# Reading a Nanobody Interface on a Double-Psi Beta-Barrel, Edit by Edit

The target is an RlpA-like protein from unclassified Candidatus Omnitrophota, a domain with a double-psi beta-barrel fold; the sequence used may be only one domain of the full protein. The binder is a nanobody. None of the designs here was made or tested in a laboratory: structures and binding effects alike are computed predictions.

Target sequence: MHEKVDAIFTSEVVKYGAASWYSESDPHINRHTANGEIFDDTAWTCASWEYPFGTFLEVTNIATWESVVCRVNDRGPAKRLGRRIDLTKSAFRQIGDLRKGLIQVRVISLKK

Starting nanobody: QVQLVESGGGLVQAGGSLRLSCAASGSVSDIVNWGWYRQAPGKQREVVATSSLYGPDNYADSVKGRFTISRDNDKNTVDLQMNNLKPEDTADYYCRATMIPSSTGAGPYWGQGTQVTVSS

A model of the two together, with the target as the first chain:
């Protein structure tokens, strides 16, 4: 019991890293997300290289342990930036201060 | 619309125990993350414990070994068993829930709070 549960939570489904936000007011953002949806800054969606489109992710600020759930509909952030995930403005503000720009997060895939 | 209602707060002597409960009602979908937070007068709200649907539980260092979070996914409730209570545990306690988004929204939702007072 203990070995399988611990391994699942620590090795396969839990990832850590920096999260930032992006907005349709950003001059570099495409009108459509990578999966073809019209970008909607008020939706709780996210950009990731690590999960299929349509995946729901629990994104938790590890300073406060507050979380938001986002649906992956885009690709990014740019790999050279070393960030794990970008959230829409509306999703990010549920767990972080937009003025800080970056927060440290735990990301867990909801397999549904 | 989703509502969270806390219960179980009260006055207890140091060393005692309390069990807090939070129930979600309304248009509740799968709750992904439950959290208990507390705020003492003049202090910022702080995390006490969280329960993730697929991740490990998390506890503030000040409560580890004394408090236990548990959830009931069928009843859409979360409990906080608080043992060996200390005067510094005195605070308003709030539950928070984040759920899988539906067409009507995803939270986060907060309860109204329940007061815990621990006398010495």
């Amino acid at each position: 019991m203990h070995e399988k549960v611990d391994a699942i939570f620590t090795s396969e489904v839990v990832k850590y890293g920096a999260a930032s936000w992006y907005s349709e007011s950003d001059p570099h953002i495409n009108r459509h997300t990578a999966n073809g949806e019209i970008f909607d800054d008020t939706a709780w969606t996210c950009a990731s290289w690590e999960y299929p489109f349509g995946t729901f992710l629990e994104v938790t600020n590890i300073a406060t342990w507050e979380s938001v759930v986002c649906r992956v509909n885009d690709r990014g952030p740019a790999k050279r930036l070393g960030r794990r995930i970008d959230l829409t403005k509306s999703a990010f503000r549920q767990i972080g201060d937009l003025r800080k720009g970056l927060i440290q997060v735990r990301v867990i895939s909801l397999k549904k | 619309q989703v509502q969270l209602v806390e219960s179980g707060g009260g006055l207890v002597q140091a060393g005692g125990s309390l069990r807090l409960s939070c129930a979600a009602s309304g248009s509740v979908s799968d709750i992904v993350n439950w959290g208990w937070y507390r705020q003492a007068p003049g202090k910022q709200r702080e995390v006490v414990a969280t329960s993730s649907l697929y991740g490990p539980d998390n506890y503030a260092d000040s409560v580890k070994g004394r408090f236990t979070i548990s959830r009931d996914n069928d009843k859409n409730t979360v409990d906080l068993q608080m043992n060996n209570l200390k005067p510094e545990d005195t605070a308003d306690y709030y539950c928070r829930a984040t759920m899988i988004p539906s067409s009507t929204g995803a939270g986060p939702y907060w309860g109204q709070g329940t007061q815990v007072t621990v006398s010495s």

Residues are numbered sequentially along each chain, not by an antibody scheme.

The site is mostly strand surface. Its nonpolar part includes Phe56, Trp65, Val68, Val69 and Ile108, with Phe9, Trp44 and Leu110 contributed by loops. Set among them are the acids Glu58 and Glu66, the base Arg106, and the polar Ser67 and Gln94.

In the starting model, the nanobody's Asn33 and Ser52 hydrogen-bonded to the target's Glu58, while its Arg45 formed a salt bridge with Glu66. Framework Tyr37 bonded to the backbone of Trp65. CDR3 lay across the nonpolar surface. Each design below was compared with the reference, meaning the best design so far; at the outset, that was the starting nanobody.

## S52V, Y54G, P56I and P101F

Three edits fell in CDR2 and one in CDR3. In the reference, Ser52 hydrogen-bonded to the target's Glu58, Tyr54 rested against Leu110, the backbone of Pro56 bonded to Arg106, and Pro101 touched Phe56 and Val69.

The combination was predicted to bind far worse. Its interface was not modelled reliably, so the new contacts can't be read. One plausible factor is S52V, which removed a polar partner for Glu58, but the edits were not separated.

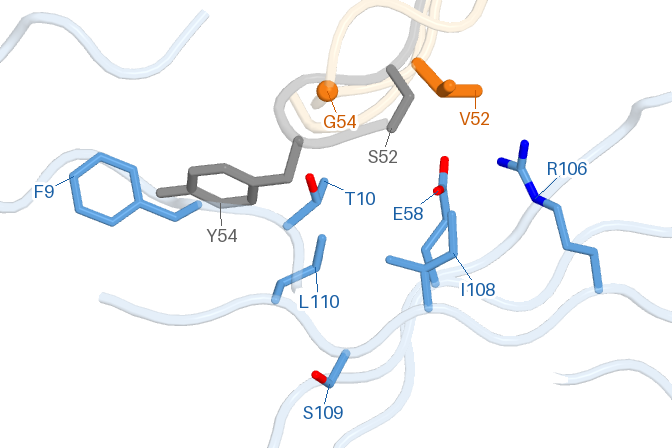
Close-up of S52V and Y54G near the target's Glu58, Arg106 and Leu110, with the old side chains gray, the new ones orange and the target's residues blue. Each close-up shows one of several predicted models, with close polar atoms joined by dashes; the text counts only contacts that most of the models share.

## V32T, N33R, S52V and M99D

Val32 and Asn33 sit in CDR1, Ser52 in CDR2 and Met99 in CDR3. Val32 contacted the target's Glu58, Val69 and Leu110; Asn33 bonded to Glu58 and touched Ser67; Ser52 also bonded to Glu58; Met99 made only slight contact with Val69.

This design strongly underperformed the reference in silico. Again, the modelled interface was too uncertain to interpret. M99D may have contributed by placing a charge near nonpolar Val69, though no single edit can be blamed.

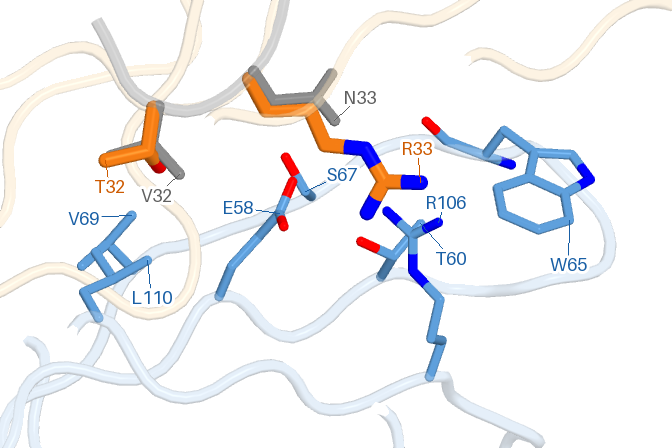
Close-up of V32T and N33R, the variant laid onto the earlier design's pose, with the target's Glu58, Ser67, Val69 and Leu110 among the residues drawn.

## G55Q

Gly55, in CDR2, lightly touched the target's Phe9 and Ile108. The edit gave this position a longer, polar side chain.

Predicted binding was about the same, and the reference stayed. Gln55 now rested against Ile108. Nearby, the binder's Ser52 gained a hydrogen bond to Arg106 while the Pro56 backbone lost its own, an exchange that may explain the neutral result.

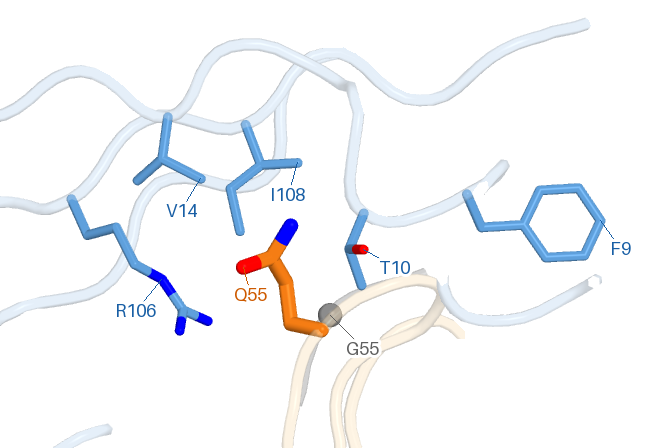
Close-up of G55Q with the target's Phe9, Arg106 and Ile108 among the residues drawn.

## V32I, N33D, P101A and G107A

In CDR1, Val32 contacted the target's Glu58, Val69 and Leu110, and Asn33 bonded to Glu58. In CDR3, Pro101 lay against Phe56 and Val69, and Gly107 grazed Trp44.

Together, the edits were predicted to destabilize the complex severely. No dependable interface emerged from the model. N33D is a reasonable suspect, since it put a negative charge where the reference faced the acidic Glu58, but the other three edits may also have mattered.

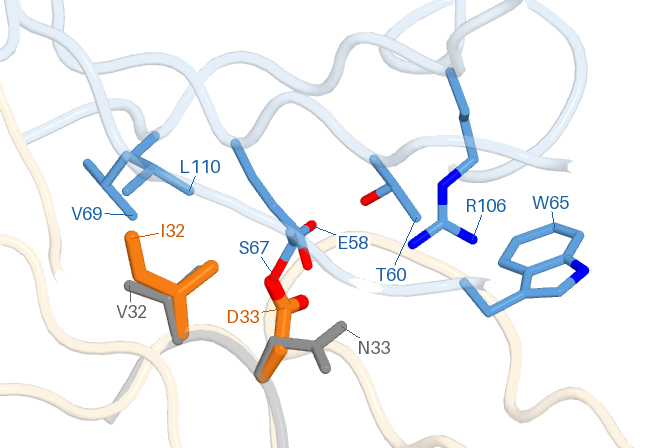
Close-up of V32I and N33D, the variant laid onto the earlier design's pose, with the target's Glu58, Ser67, Val69 and Leu110 among the residues drawn.

## P56V

Pro56 is a CDR2 residue whose backbone hydrogen-bonded to the target's Arg106. The edit replaced it with another nonpolar residue.

The design was predicted to bind worse, and the reference was kept. Val56 had only a slight contact with Arg106, and the hydrogen bond was gone. That loss may have contributed, but G55Q lost the same bond without a predicted penalty, so it is not a full explanation.

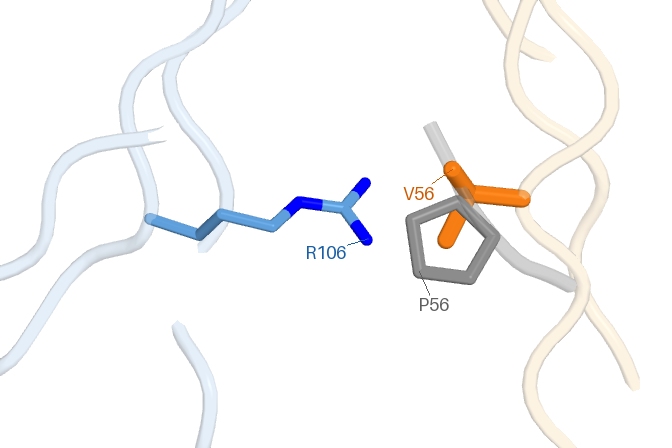
Close-up of P56V, the old binder laid onto the new pose, with the target's Arg106 drawn.

## V32Y

Val32, in CDR1, nestled against the target's Glu58, Val69 and Leu110. Tyrosine is much larger and adds a hydroxyl group.

Predicted binding was far weaker. Tyr32 kept all three contacts and even gained a hydrogen bond to Glu58, yet the binding pose shifted. The Pro56 backbone bond to Arg106 disappeared, as did the binder's Thr98 contacts with Ser67's backbone and Val68. The added bulk probably cost more elsewhere than it gained locally.

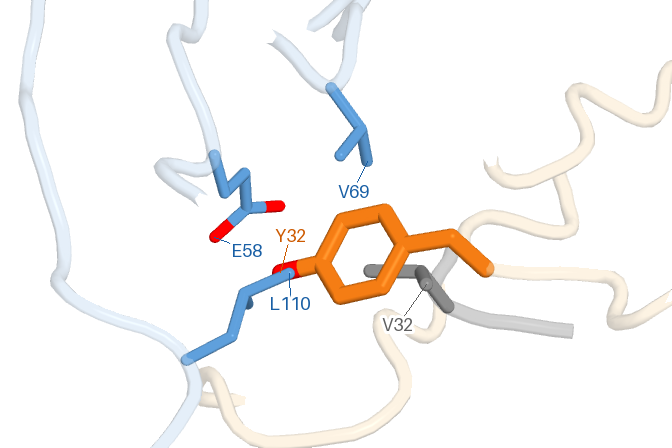
Close-up of V32Y with the target's Glu58, Val69 and Leu110.

## N33L, S52H, Y54F and N58F

Asn33 and Ser52 both bonded to the target's Glu58, Tyr54 touched Leu110, and Asn58 lay against Trp65. This set made one CDR1 and three CDR2 edits.

The result was predicted to be highly damaging. His52 retained the bond to Glu58, Leu33 touched Glu58, Ser67 and Val68, Phe54 reached Ile8, Phe9, Thr10 and Leu110, and Phe58 stayed on Trp65. But the pose moved, and framework Tyr37 lost its bond to Trp65's backbone. Losing that framework support may have outweighed the new nonpolar contacts.

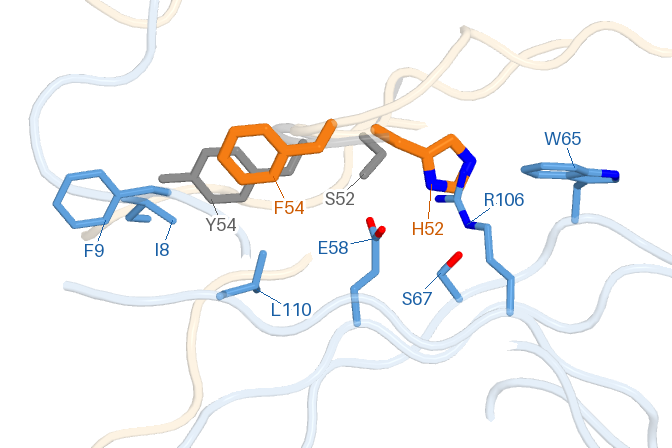
Close-up of S52H and Y54F, the old binder laid onto the new pose, with the target's Phe9, Glu58, Trp65 and Leu110 among the residues drawn.

## Y54F, G55K, P56T and P101V

In the reference, Tyr54 touched the target's Leu110, Gly55 grazed Phe9 and Ile108, the Pro56 backbone bonded to Arg106, and Pro101 lay against Phe56 and Val69.

This design fell far behind the reference in predicted binding. Phe54 covered Ile108 and Leu110, but Lys55 found no steady partner, Thr56 only brushed Arg106, and Val101 made slight contact with Trp44 and Phe56. Weaker nonpolar contact at position 101 may be part of the cause; the grouped edits leave its share unknown.

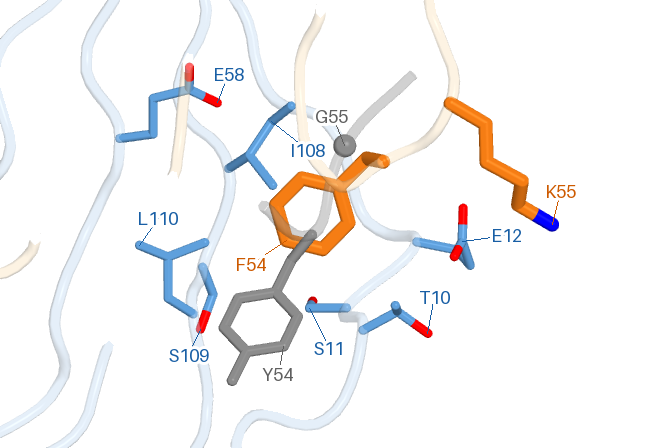
Close-up of Y54F and G55K with the target's Glu58, Ile108 and Leu110 among the residues drawn.

## I100A

Ile100, in CDR3, lay against the target's Phe56. Alanine kept the position nonpolar but made it much smaller.

The edit was predicted to be tolerated, with no clear change, so the reference remained. Ala100 contacted Val69 instead of Phe56. A small nonpolar residue apparently still suited this greasy surface.

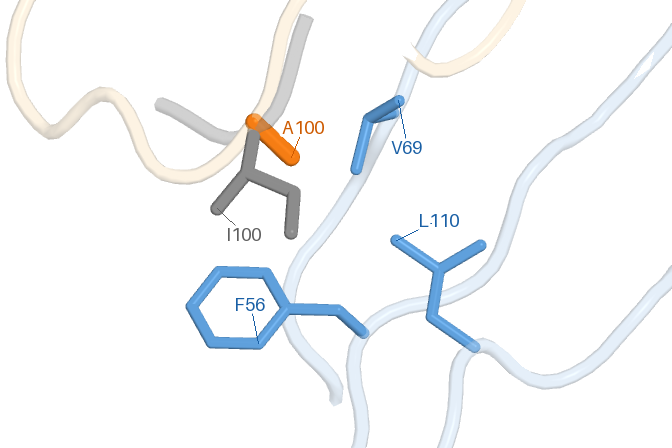
Close-up of I100A with the target's Phe56, Val69 and Leu110.

## T50Y

Thr50, in CDR2, only skimmed the target's Trp65. Tyrosine offered both an aromatic ring and a hydroxyl group.

The edit was predicted to weaken binding. Tyr50 formed hydrogen bonds to Glu58, Thr60 and Ser67 and rested on Thr60 and Trp65. Meanwhile, the binder's Asn33 lost its contact with Ser67, and Thr98 lost its bond to Ser67's backbone and its contact with Val68. The larger side chain may have disturbed these neighbors.

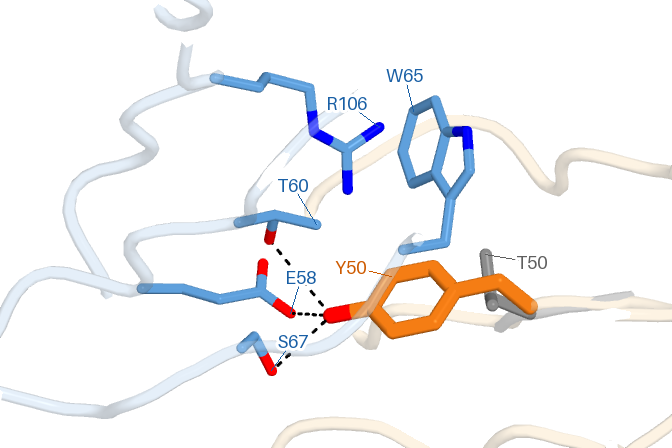
Close-up of T50Y with the target's Glu58, Thr60, Trp65 and Ser67 among the residues drawn.

## N58Y

Asn58, in CDR2, lay against the target's Trp65. The edit exchanged a small polar amide for a large aromatic side chain.

Here the design outperformed the reference in silico and became the new reference. Tyr58 still met Trp65, and the binder's Tyr54 also gained contact with Lys111. An aromatic partner probably suits the tryptophan better than an amide does.

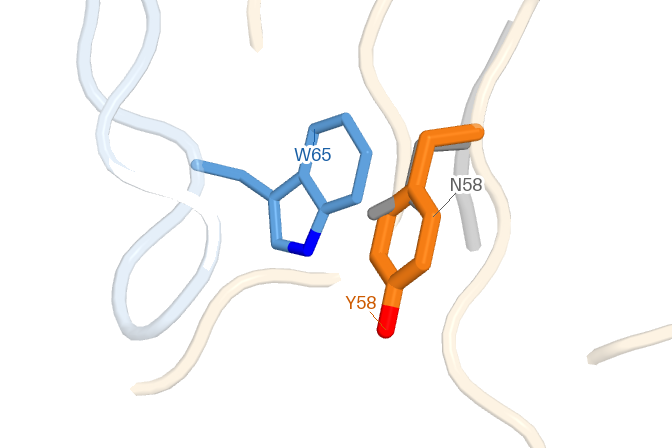
Close-up of N58Y with the target's Trp65.

## Y54W, P56V, R96G and G107K

These edits started from the design carrying Tyr58. Tyr54 touched the target's Leu110 and Lys111, and the Pro56 backbone bonded to Arg106. In CDR3, Arg96 lay against Glu66 and bonded to Ser67's backbone, while Gly107 grazed Trp44 and Gln94.

The combination was predicted to be severely damaging, and the Tyr58 design remained the reference. Its interface could not be modelled with confidence. R96G may have hurt by removing a positive charge beside Glu66, but the effects cannot be divided among the edits.

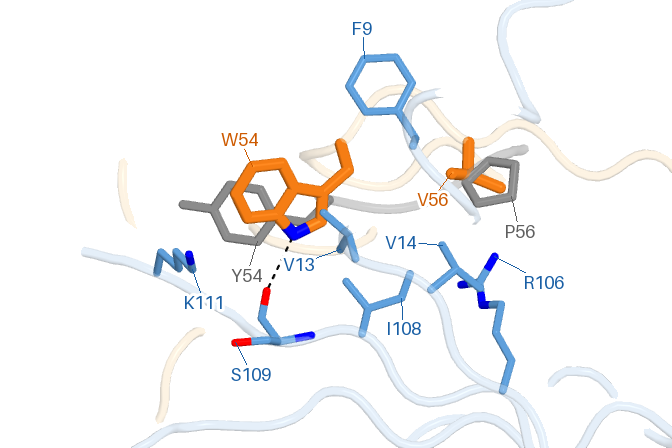
Close-up of Y54W and P56V with the target's Phe9, Arg106, Ile108 and Lys111 among the residues drawn.

## Y54L, G55A, T98V and P108G

Tyr54 contacted the target's Leu110 and Lys111, and Gly55 skimmed Phe9 and Ile108. In CDR3, Thr98 bonded to Ser67's backbone and touched Val68, while Pro108 lightly met Trp44 and Gln94.

Predicted binding was stronger, and this four-edit design became the reference. Leu54 covered Glu58, Ile108 and Leu110; Val98 touched Ser67, Val68 and Val69. Ala55 and Gly108 made only slight contacts. The Pro56 backbone bond and Arg96's contact with Glu66 were lost. Better nonpolar matching at 54 and 98 may explain the gain, but neither edit was isolated.

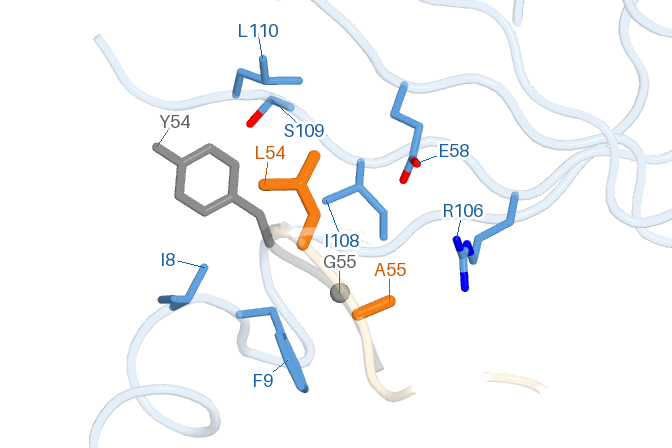
Close-up of Y54L and G55A with the target's Phe9, Glu58, Ile108 and Leu110 among the residues drawn.

## S103D

Ser103 is in CDR3 and had no steady contact with the target. Aspartate introduced a negative charge.

The design performed about as well as the reference, which was retained. Asp103 made no steady contact either, consistent with a position that has little direct influence on binding.

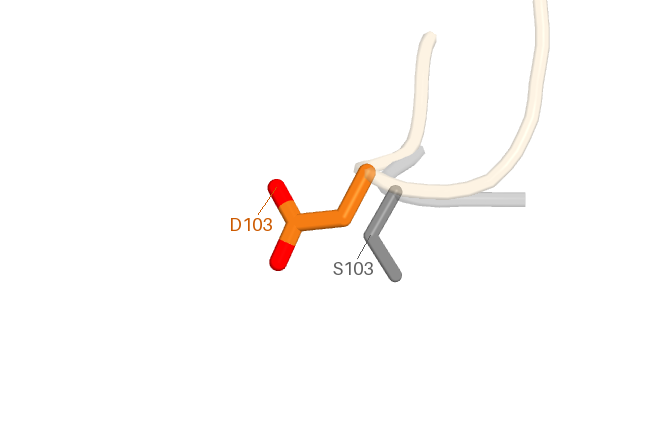
Close-up of S103D, with no target residue close enough to be drawn.

## I100D

By now, Ile100 touched both Phe56 and Leu110 on the target. This edit replaced its nonpolar side chain with a charged one.

It was predicted to bind worse and was not carried forward. Asp100 only grazed Val69, and the neighboring Pro101 lost contact with Trp44. Charge is likely a poor match for this nonpolar patch, whereas the smaller but nonpolar alanine had been tolerated.

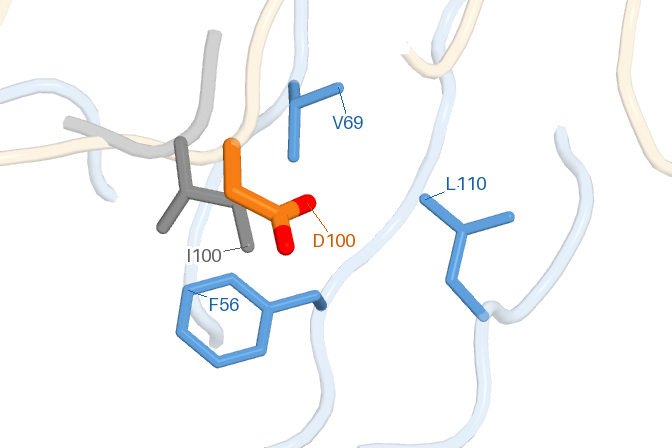
Close-up of I100D with the target's Phe56, Val69 and Leu110.

## S52Y, R96E, V98I and A106I

Ser52 bonded to the target's Glu58, Arg96 to Ser67's backbone. Val98 covered Ser67, Val68 and Val69, and Ala106 sat against Trp44.

The set was predicted to destabilize the complex strongly. Tyr52 touched Glu58 and Arg106 and bonded to Trp65's backbone, but Glu96 and Ile106 found no steady contacts. Ile98 kept only Ser67 and Val69. The pose shifted, and Tyr37 lost its contacts with Trp65. R96E may have contributed by bringing negative charge to the neighborhood of Glu66, though its effect was not isolated.

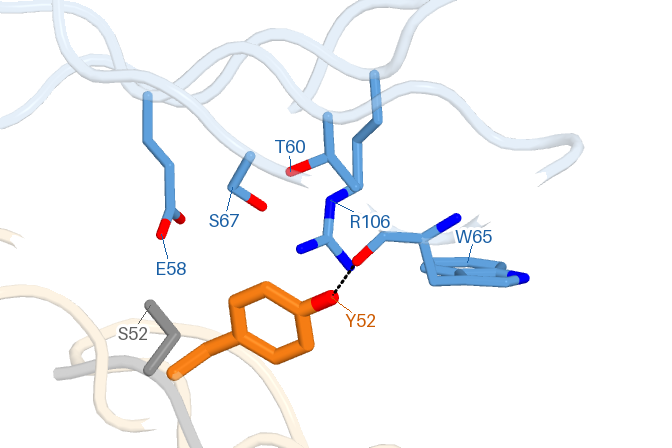
Close-up of S52Y with the target's Glu58, Trp65, Ser67 and Arg106 among the residues drawn.

## T50N, L54V, Y58N and G108F

Thr50 skimmed the target's Trp65, Leu54 covered Glu58, Ile108 and Leu110, Tyr58 lay on Trp65, and Gly108 lightly met Trp44 and Gln94.

This design underperformed the reference in silico. Asn50 bonded to Trp65's backbone, Val54 touched Phe9, Ile108 and Leu110, and Phe108 gained firmer contact with Trp44 and Gln94. Asn58 still reached Trp65, but Tyr37 no longer did. Giving up the aromatic residue at 58 may have contributed, in keeping with the earlier N58Y result.

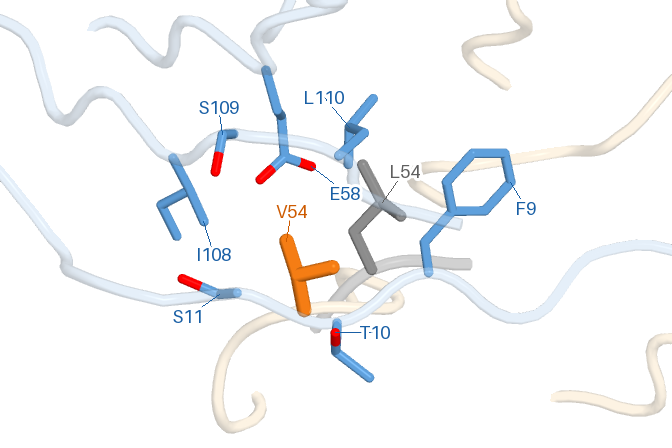
Close-up of L54V with the target's Phe9, Glu58, Ile108 and Leu110 among the residues drawn.

## N33D, P56T, Y58F and I100H

Asn33 hydrogen-bonded to Glu58 and Ser67 on the target. Pro56 had no steady contact, Tyr58 lay on Trp65, and Ile100 touched Phe56 and Leu110.

The combination was predicted to be damaging. Asp33 faced the like charge of Glu58, Thr56 still lacked a steady contact, Phe58 stayed on Trp65, and His100 kept only Phe56. Charge repulsion at position 33 is a likely contributor, but not a proven sole cause.

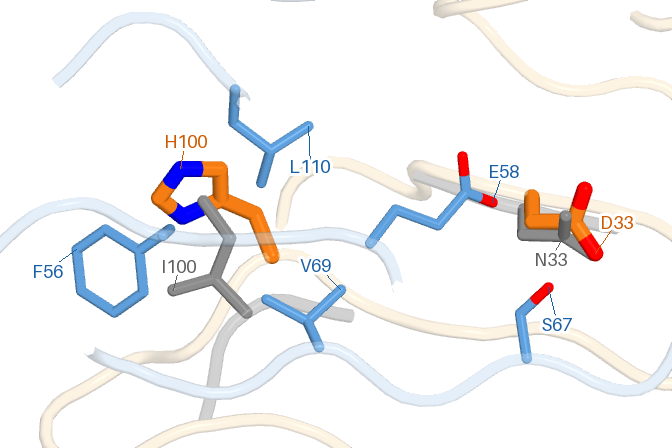
Close-up of N33D and I100H with the target's Phe56, Glu58, Ser67 and Leu110 among the residues drawn.

## G108L

Gly108, in CDR3, made slight contact with the target's Trp44 and Gln94. Leucine added a nonpolar side chain.

Predicted binding was essentially unchanged, so the reference held. Leu108 rested on Trp44, while the binder's Arg96 regained contact with Glu66 and bonded to Gln94's backbone. The contacts do not explain why these additions brought no predicted benefit.

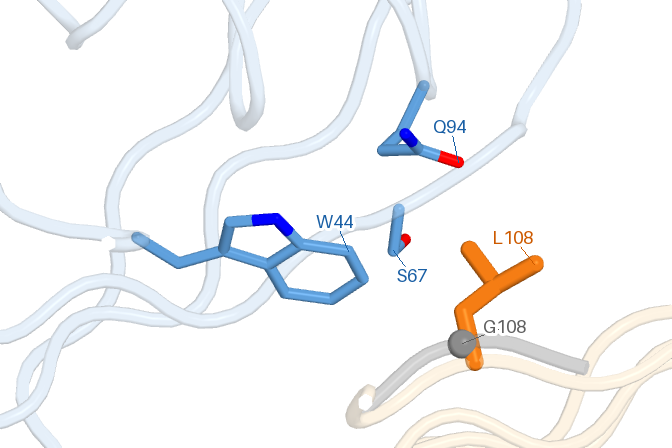
Close-up of G108L with the target's Trp44, Ser67 and Gln94.

## The best design

The overall best was the design carrying N58Y, Y54L, G55A, T98V and P108G. It was predicted to bind better than the starting nanobody, with a confidently modelled interface.

Final nanobody: QVQLVESGGGLVQAGGSLRLSCAASGSVSDIVNWGWYRQAPGKQREVVATSSLLAPDYYADSVKGRFTISRDNDKNTVDLQMNNLKPEDTADYYCRAVMIPSSTGAGGYWGQGTQVTVSS

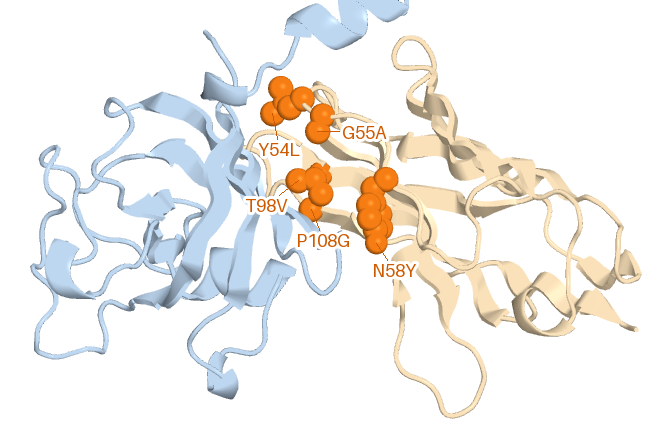
The whole final complex, with the target pale blue, the binder pale orange and the side chains that differ from the start shown as orange spheres.

## What this target wants from a binder

The predictions favor a mostly nonpolar surface with a few well-placed polar groups. At position 58, an aromatic side chain against the target's Trp65 has the clearest support: N58Y helped on its own. Phenylalanine appeared there only in unsuccessful groups, so its own merit is unknown.

Position 100 should stay nonpolar beside Phe56, Val69 and Leu110. Alanine was tolerated there, while aspartate was predicted to weaken binding. Leucine at 54 and valine at 98 look promising against the nonpolar surface, but their support comes from a shared set of edits.

Near Glu58, the predictions favor keeping Asn33 and Ser52, small polar residues that can hydrogen-bond to the acid. Aspartate at 33 is best avoided, although it was only tested in groups. Arg96 also seems worth keeping near Glu66 and Ser67; both groups that replaced it fared far worse.

Bulk needs caution. Tyrosine at 32 or 50 made new contacts but was predicted to disrupt others, so valine and threonine are the safer choices. Pro56 is also worth keeping, though its bond to Arg106 is evidently not essential. Positions 55, 103 and 108 appear more forgiving, each having accepted a single edit with little predicted change. Across the site, preserving the overall fit mattered more than adding any one contact.